Q: How does an antibody grip a mostly helical surface where oily side chains sit right beside charged ones? The target is a response regulator receiver protein from Chitinophagaceae.

Target sequence: MENTKIRILALGYNPPIMAVVLRLINSHDNWNGEMASSLEEALFKLSNHSYDVVLLCAGVSSPDETILKQNISAVGPKTRLIRHFGGGSGLLESEIRRGLQQ

Starting Fv, numbered sequentially along each chain: VH: EVQLVESGGDLVKPGGSLKLSCAASGFTFSSSTMSWVRQTPDKRLEWVATIFSYTGSTYYPDTVKGRFTISRDNAKNTLYLQMSSLKSEDTAMYYCTRHELRSGENRTGYDYWGQGTSVTVSS VL: NIMMTQSPSSLAVSAGEKVTMNCKSSQSYLPNNKILNFLAWYQQKPGQSPKLLIYWASTRESGVPDRFTGSGSGTDFTLTISSVQTEDLAVYYCHQYLGAGSRTFGGGTKLEIK

Predicted starting complex, target first:
């Protein structure tokens, strides 16, 4: 963990909002954030890269979350799914840190 | 009406290069994820490349990775496929396809296909 | 990578008959068989480009007649044509894009009308 950044895939369906989320994630020295703006893109990225966290941003439905859970379970069960409920950078950080500890 | 019109297919020698174009109309091109799919002479369909809207991320199967490059010009509503180091196995009809018109939709296949452009790689 | 196997490779029937064709993926990991799948069916008539018929395993694309029904889940999917019409002469392809980055098509089922 000391030499390896935490890889975070942020999924959300509003690109301007996701750009802000991505900047907030990447303001942390120990985190590396990437964005997906559709479920299909998220599934492609999960199949080509390893992630520690998939962050589900506003607009991601329960059916979409279910598909992601099943895909992650099949190929990489150590990846955490964390729902981001909005709010400022402090809530985002605490959501990610809490999810990583579970 | 959605239209996808491919062009640039040709007869080329092995090792050659070719650039395909796909002119798109009738939808918001810049928000659409686009792909190339080819049909070989034995009628099999093979995915060739995808470029995502917004992020511009590109993906390829191992069979073409490193040799093919998908790109887009949103100002011209045009999708491209740059092919290099062509092999006889690349002989196919190349289709431009659209999928995922709206962000977050996870249930569409390739809902629109062009008429295709033919590429033949032979001596 | 996910492999898609279609069967039969070809069949011939009389107009009005019921046709069932199958598509099986190599991946059998899905728990409960209650997940939604990115499985599509395409129709390619002679001399034409493929046309989307069914997506998400069972949802008909706009304008597709009711005689076309997609079903199945997990690894086993079927396309059924309840009463084949002469214009249904085509090759039918399944396409799976669940997980793994693979966008795999089945080898196709050729439907001929006697």
């Amino acid at each position: 963990m000391e030499n390896t950044k935490i890889r975070i895939l942020a999924l959300g369906y509003n690109p301007p909002i996701m750009a802000v989320v991505l900047r907030l994630i990447n303001s942390h020295d120990n985190w590396n954030g990437e964005m997906a703006s559709s479920l299909e893109e998220a599934l492609f990225k999960l199949s080509n890269h390893s992630y520690d966290v998939v962050l589900l941003c506003a607009g991601v439905s329960s059916p979409d979350e279910t598909i992601l859970k099943q895909n992650i379970s099949a190929v990489g069960p150590k990846t955490r799914l964390i729902r981001h409920f909005g709010g400022g950078s402090g809530l985002l950080e605490s959501e990610i840190r809490r999810g990583l500890q579970q | 009406e959605v239209q996808l019109v491919e062009s640039g297919g040709d007869l080329v020698k092995p090792g050659g290069s070719l650039k395909l174009s796909c002119a798109a109309s009738g939808f918001t091109f810049s928000s659409s994820t686009m792909s190339w799919v080819r049909q070989t002479p034995d009628k099999r369909l093979e995915w060739v490349a995808t470029i995502f809207s917004y992020t511009g991320s590109t993906y390829y199967p191992d069979t073409v990775k490193g040799r093919f490059t998908i790109s887009r010009d949103n100002a011209k509503n045009t999708l491209y496929l740059q092919m290099s180091s062509l092999k006889s196995e690349d002989t196919a009809m190349y289709y431009c396809t659209r999928h995922e018109l709206r962000s977050g939709e996870n249930r569409t296949g390739y809902d629109y296909w062009g008429q295709g452009t033919s590429v033949t790689v032979s001596s | 990578n996910i492999m898609m196997t279609q069967s039969p490779s070809s069949l011939a029937v009389s107009a009005g008959e019921k046709v069932t064709m199958n598509c099986k993926s190599s991946q059998s990991y899905l728990p409960n068989n209650k997940i939604l799948n990115f499985l599509a069916w395409y129709q390619q008539k002679p001399g034409q480009s493929p046309k989307l018929l069914i997506y998400w395993a069972s949802t008909r694309e706009s304008g597709v007649p009711d005689r076309f029904t997609g079903s199945g889940s997990g690894t086993d999917f079927t396309l059924t044509i309840s009463s084949v019409q002469t214009e249904d002469l085509a090759v039918y392809y399944c396409h799976q894009y669940l997980g793994a980055g693979s966008r795999t098509f089945g080898g196709g089922t050729k439907l001929e009308i006697k």

A: It has to cover nonpolar groups such as target F44 and I67 while offering polar partners to the acids E40 and E41. All structures and outcomes here come from a prediction model and may not reflect real binding. Antibody residues are marked VH or VL; the rest are the target's.

Q: What does VH Y59F+Y110F with VL A57V do?

A: Predicted affinity increases, and this becomes the baseline. Without its hydroxyl, the CDR-H2 ring at VH 59 keeps F44 and N48 and also meets K45, perhaps along the lysine's hydrocarbon stem. The other positions make no lasting contact, though the credit remains shared.

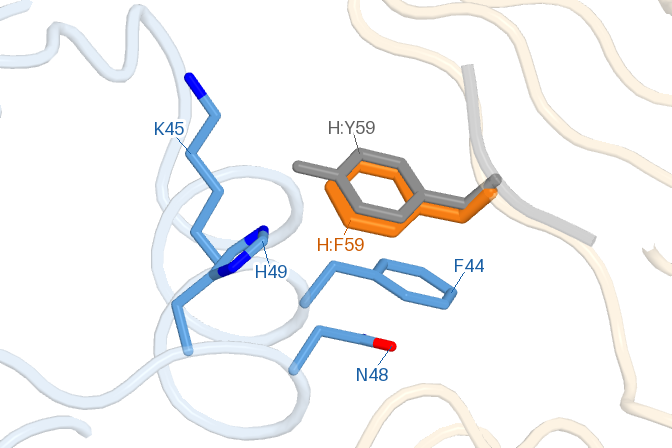
VH Y59F near target F44, K45, N48 and H49, with the old side chain gray, the new one orange and the target blue. Dashes in these pictures mark polar contacts in a single prediction; some don't hold up in repeat predictions, and the text doesn't count them.

Q: And VL Y97L, in CDR-L3?

A: Predicted affinity is essentially unchanged, so the baseline stays. The leucine reaches E40 and F44, where the tyrosine had no stable contact, but this brings no clear gain.

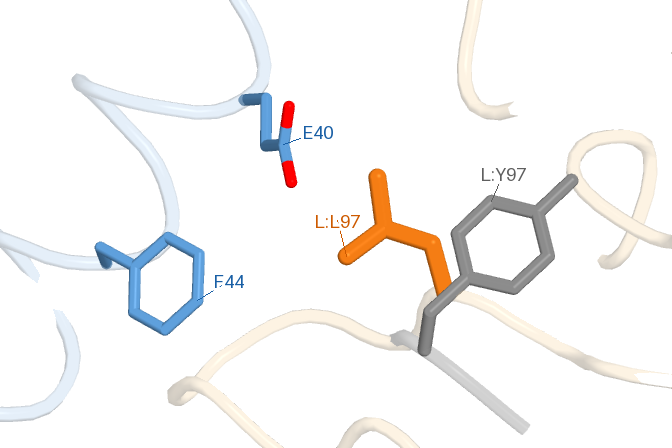
VL Y97L with target E40 and F44.

Q: What about VH F59Y+T108I with VL K34R+L36K?

A: It is a poorer predicted binder. Restoring tyrosine at VH 59 loses K45, and VL R34 only grazes Q70, which the lysine lay against. VH 108 still meets E40, and VL 36 stays clear. Either weakened contact could contribute.

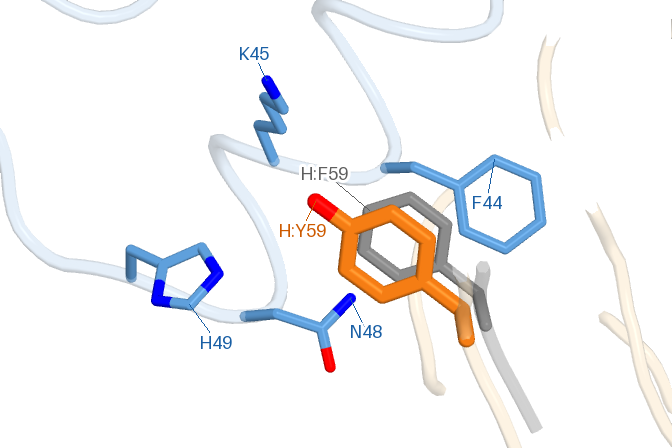
VH F59Y beside target F44, K45, N48 and H49.

Q: How does VH Y54G+F59Y with VL L30V+K34R fare?

A: The calculation strongly disfavors it. Glycine removes the VH 54 ring from P15, VH Y59 keeps only F44, and both VL substitutions loosen contact with Q70. The antibody shifts, and despite some new contacts, the salt bridge from VL R103 to E40 breaks.

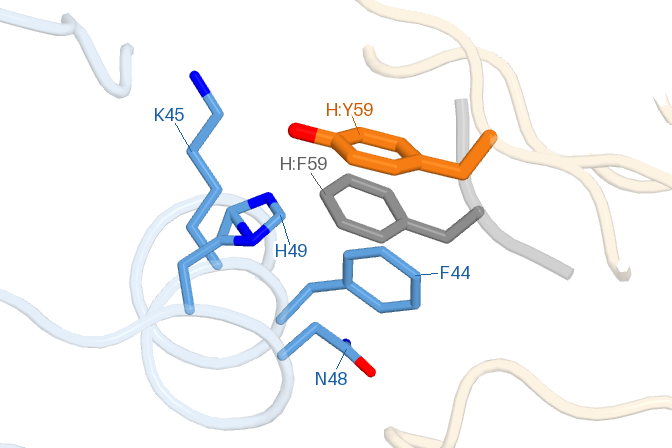
VH F59Y with target F44, K45, N48 and H49.

Q: What happens with VH T50I and VL L36K+A100P+G101S?

A: This is a better predicted binder and the new baseline. VH I50 and VL P100 both gain contact with F44, plausibly enclosing its ring in more nonpolar surface. VL 101 gives up a backbone hydrogen bond to S47, and VL K36 stays clear. The pose moves, bringing CDR-L1 against T66, I67 and Q70. No substitution can be credited alone.

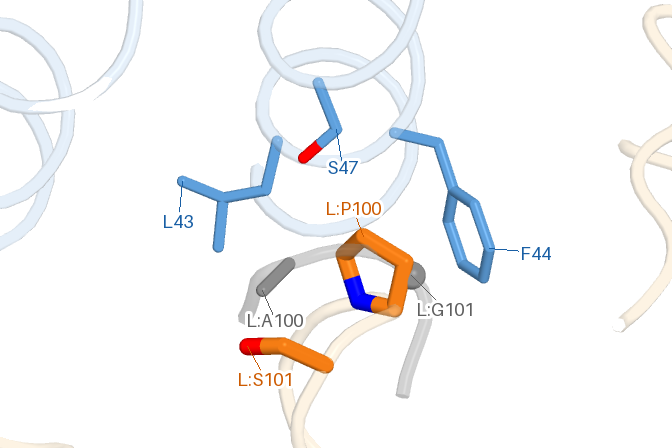
VL A100P+G101S near target L43, F44 and S47, with the old binder laid onto the new pose.

Q: Next, VH Y54R+R102L with VL L98I?

A: Predicted affinity decreases sharply. VH R54 keeps P15 but loses M35, and VH 102 remains out of contact. VL L98 had nestled among L39, E40, L43 and I67, whereas isoleucine only brushes L43, and the pose shifts. Branching nearer the backbone may fit this patch badly.

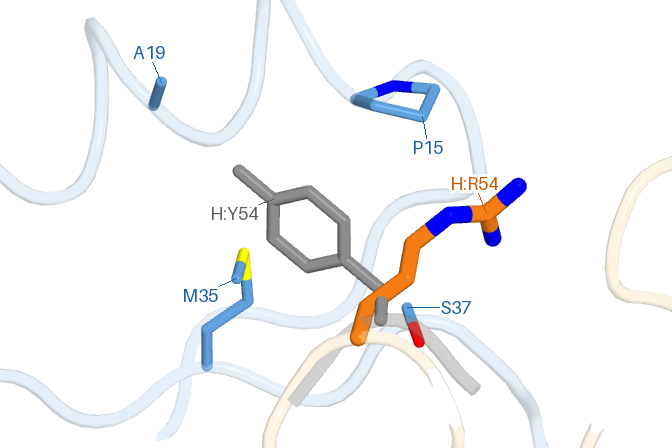
VH Y54R with target P15, A19, M35 and S37.

Q: What of VH T55V with VL L30D+P31T?

A: By the model, it is much less likely to bind. Valine matches threonine's shape at VH 55 but cannot hydrogen bond to E41. VL D30 puts a charge where leucine covered I67, and that contact disappears. VL T31 gains a hydrogen bond to Q70, apparently too little to compensate.

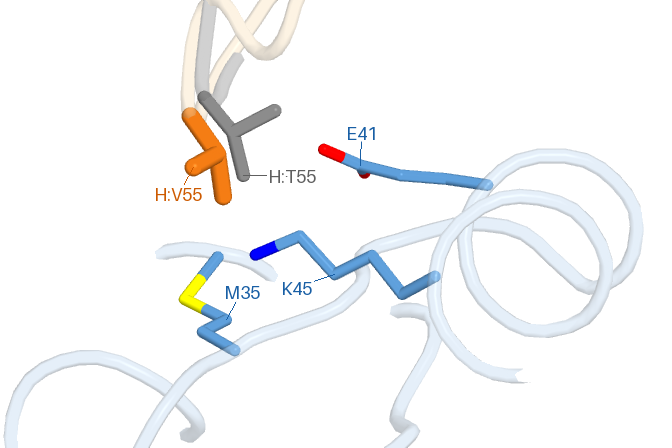
VH T55V beside target M35, E41 and K45.

Q: And VH S53P alone?

A: The calculation favors it, and it is carried forward. The proline only skims S37, so the benefit may come from stiffening CDR-H2. Over in CDR-H3, VH R107 gains contact with L39.

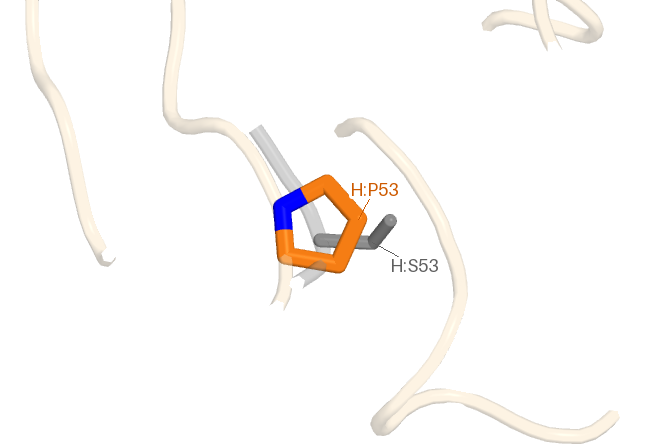
VH S53P, with no target residue close enough to be drawn.

Q: What follows from VH F52L+L101P with VL L98I?

A: It is a far poorer predicted binder, and the model cannot place it reliably. The baseline's VH F52 spans E40, E41 and F44, while VL L98 covers L39, E40 and L43. Disturbing both may be too much, and proline could also distort CDR-H3.

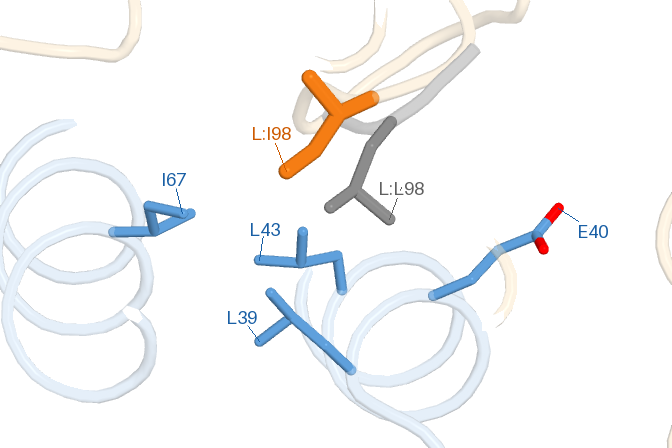
VL L98I with target L39, E40, L43 and I67.

Q: How about VH F52P+L101P with VL L30T+P31E?

A: Predicted affinity falls steeply. The antibody docks differently, with VH P52 against F44, S47 and N48, away from the glutamates. VH 101 loses its light touch on S38, and VL 30 leaves I67. VL E31 trades Q70 for a salt bridge with K45, but sits near the like charge of E41.

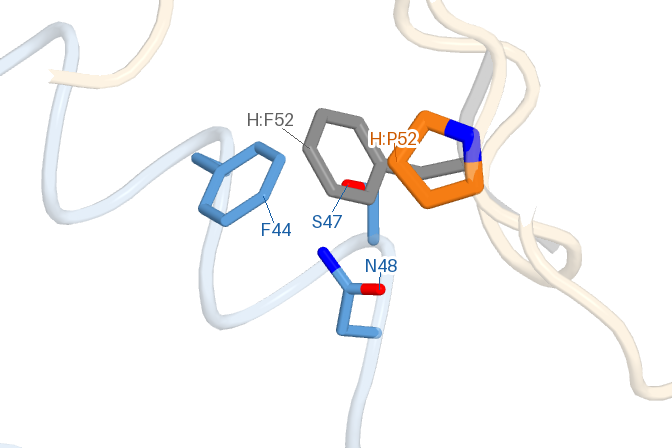
VH F52P near target F44, S47 and N48, with the old binder laid onto the new pose.

Q: What does VL Y29W+P31T+R103H give?

A: The calculation rates it about level, and the baseline stands. VL W29 exchanges a backbone hydrogen bond to Q70 for nonpolar contact with L43 and I67, while VL T31 hydrogen bonds to Q70. VL H103 keeps F44 and adds a hydrogen bond to E40. These positions appear to allow alternatives.

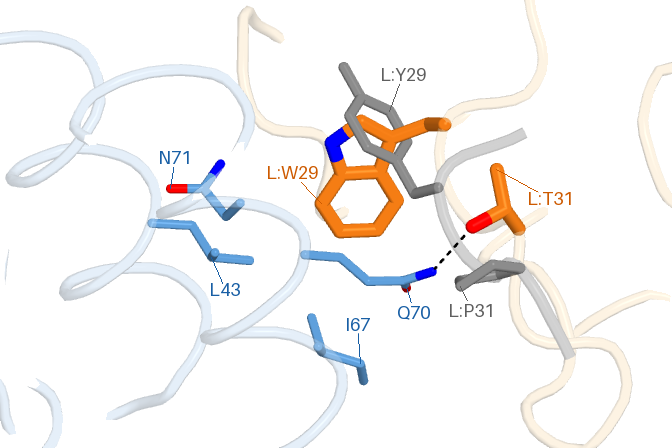
VL Y29W+P31T with target L43, I67, Q70 and N71.

Q: And VH F52V+H99Y+R102F?

A: The model finds binding far less likely and settles on no dependable arrangement. Valine is probably too small to stand in for the VH F52 ring, and tyrosine may not reproduce the hydrogen bond from VH H99 to E40. VH R102 had no lasting contact to lose.

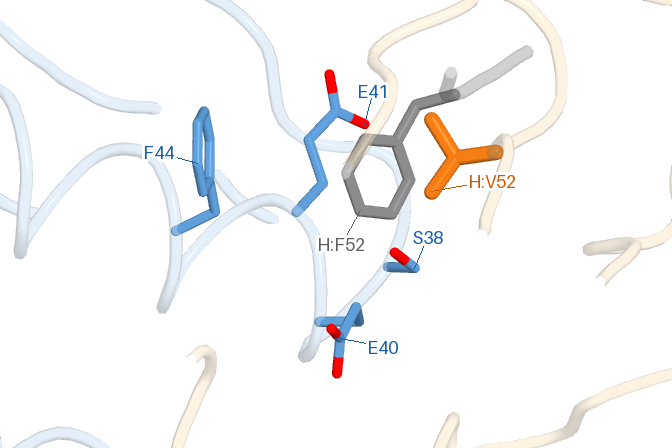
VH F52V with target S38, E40, E41 and F44.

Q: What about VH Y54F?

A: Predicted affinity holds about steady, so it is not adopted. The ring still rests against P15 and now meets S37, suggesting that the hydroxyl is dispensable.

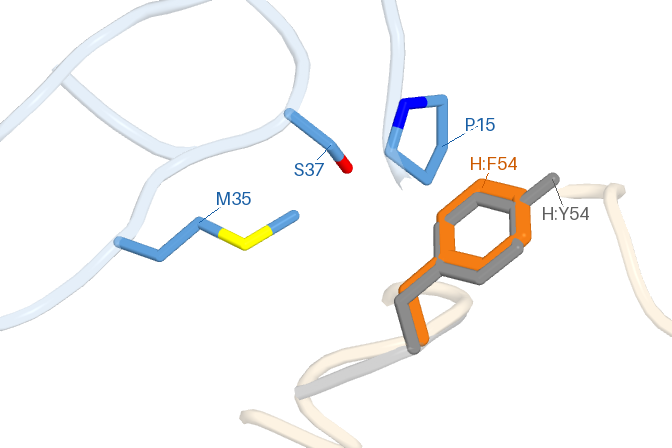
VH Y54F beside target P15, M35 and S37.

Q: How does VH F59T+H99P+L101N with VL N32Q do?

A: It is heavily disfavored by the calculation. VH T59 retains F44 but not K45 or N48, and VH P99 cannot donate histidine's hydrogen bond to E40. Faint contacts from VH 101 to S38 and VL 32 to T66 vanish, and VL L30 slips off I67.

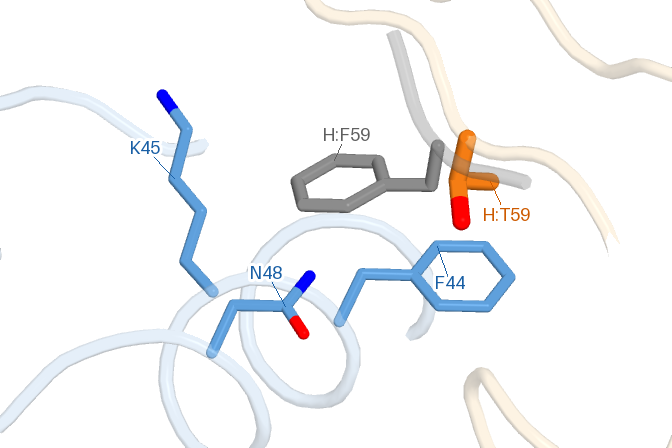
VH F59T with target F44, K45 and N48.

Q: What comes of VH Y54H with VL Y29M+P100S?

A: Predicted affinity decreases. VH H54 still touches P15, but VL M29 loses the backbone hydrogen bond to Q70, and VL S100 gives up proline's contact with L43. VH R107 also leaves L39. Less nonpolar coverage may explain the drop.

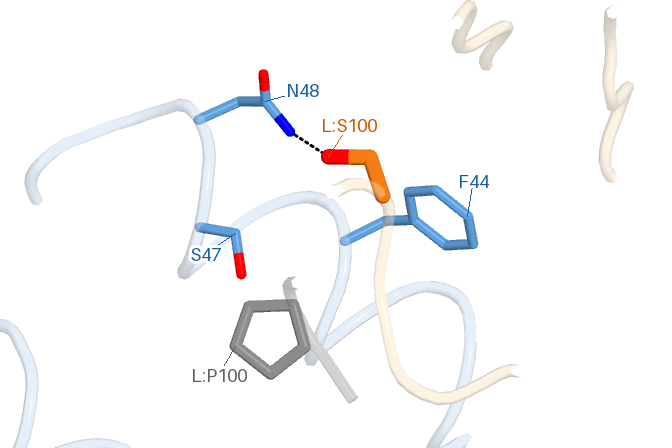
VL P100S near target F44, S47 and N48, with the old binder laid onto the new pose.

Q: And VH F59T by itself?

A: This is a much poorer predicted binder. Threonine again reaches only F44, and new contacts from VL I35 to I67 and VL R103 to E40 do not rescue it. With the substitution isolated, the loss points to a need for the ring's reach across K45 and N48.

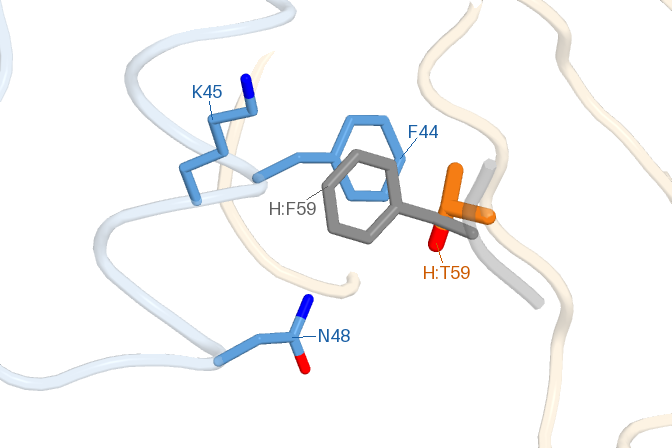
VH F59T beside target F44, K45 and N48.

Q: Which design is best overall?

A: The baseline from the VH S53P round, carrying VH T50I+S53P+Y59F+Y110F and VL L36K+A57V+A100P+G101S. It is a far better predicted binder than the start, with a confidently modelled interface.

Its sequence is: VH: EVQLVESGGDLVKPGGSLKLSCAASGFTFSSSTMSWVRQTPDKRLEWVAIIFPYTGSTFYPDTVKGRFTISRDNAKNTLYLQMSSLKSEDTAMYYCTRHELRSGENRTGFDYWGQGTSVTVSS VL: NIMMTQSPSSLAVSAGEKVTMNCKSSQSYLPNNKIKNFLAWYQQKPGQSPKLLIYWVSTRESGVPDRFTGSGSGTDFTLTISSVQTEDLAVYYCHQYLGPSSRTFGGGTKLEIK

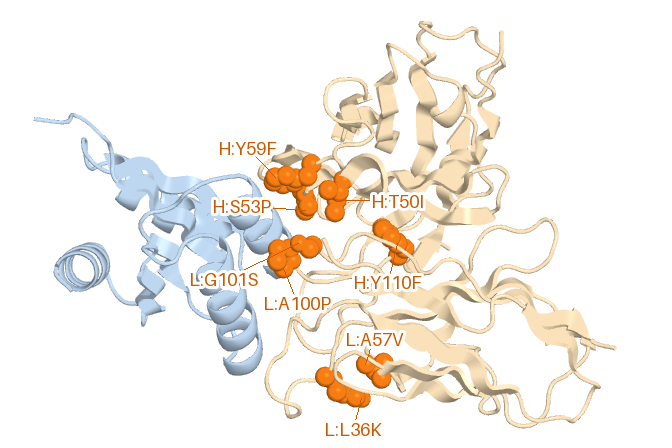
The whole final complex, target pale blue and binder pale orange, with side chains that differ from the start as orange spheres.

Q: So what does this target want from a binder?

A: The predictions favor surrounding F44 with nonpolar side chains: VH W47, I50, F52 and F59. They also favor a ring at VH 54 against P15, proline at VH 53, and hydrophobic cover for L39, L43 and I67 from VL L30, F38, L98 and P100. The favored design gives the acids polar partners: VH H99 for E40, VH T55 and S57 for E41, and VH R107 for D64.

The clearest thing to avoid is trading the VH 59 ring for a small residue like threonine. The predictions also go against shrinking VH F52, replacing VL L30 or L98, and removing the hydrogen bond donors at VH 55 and 99, although those substitutions appear only in combinations.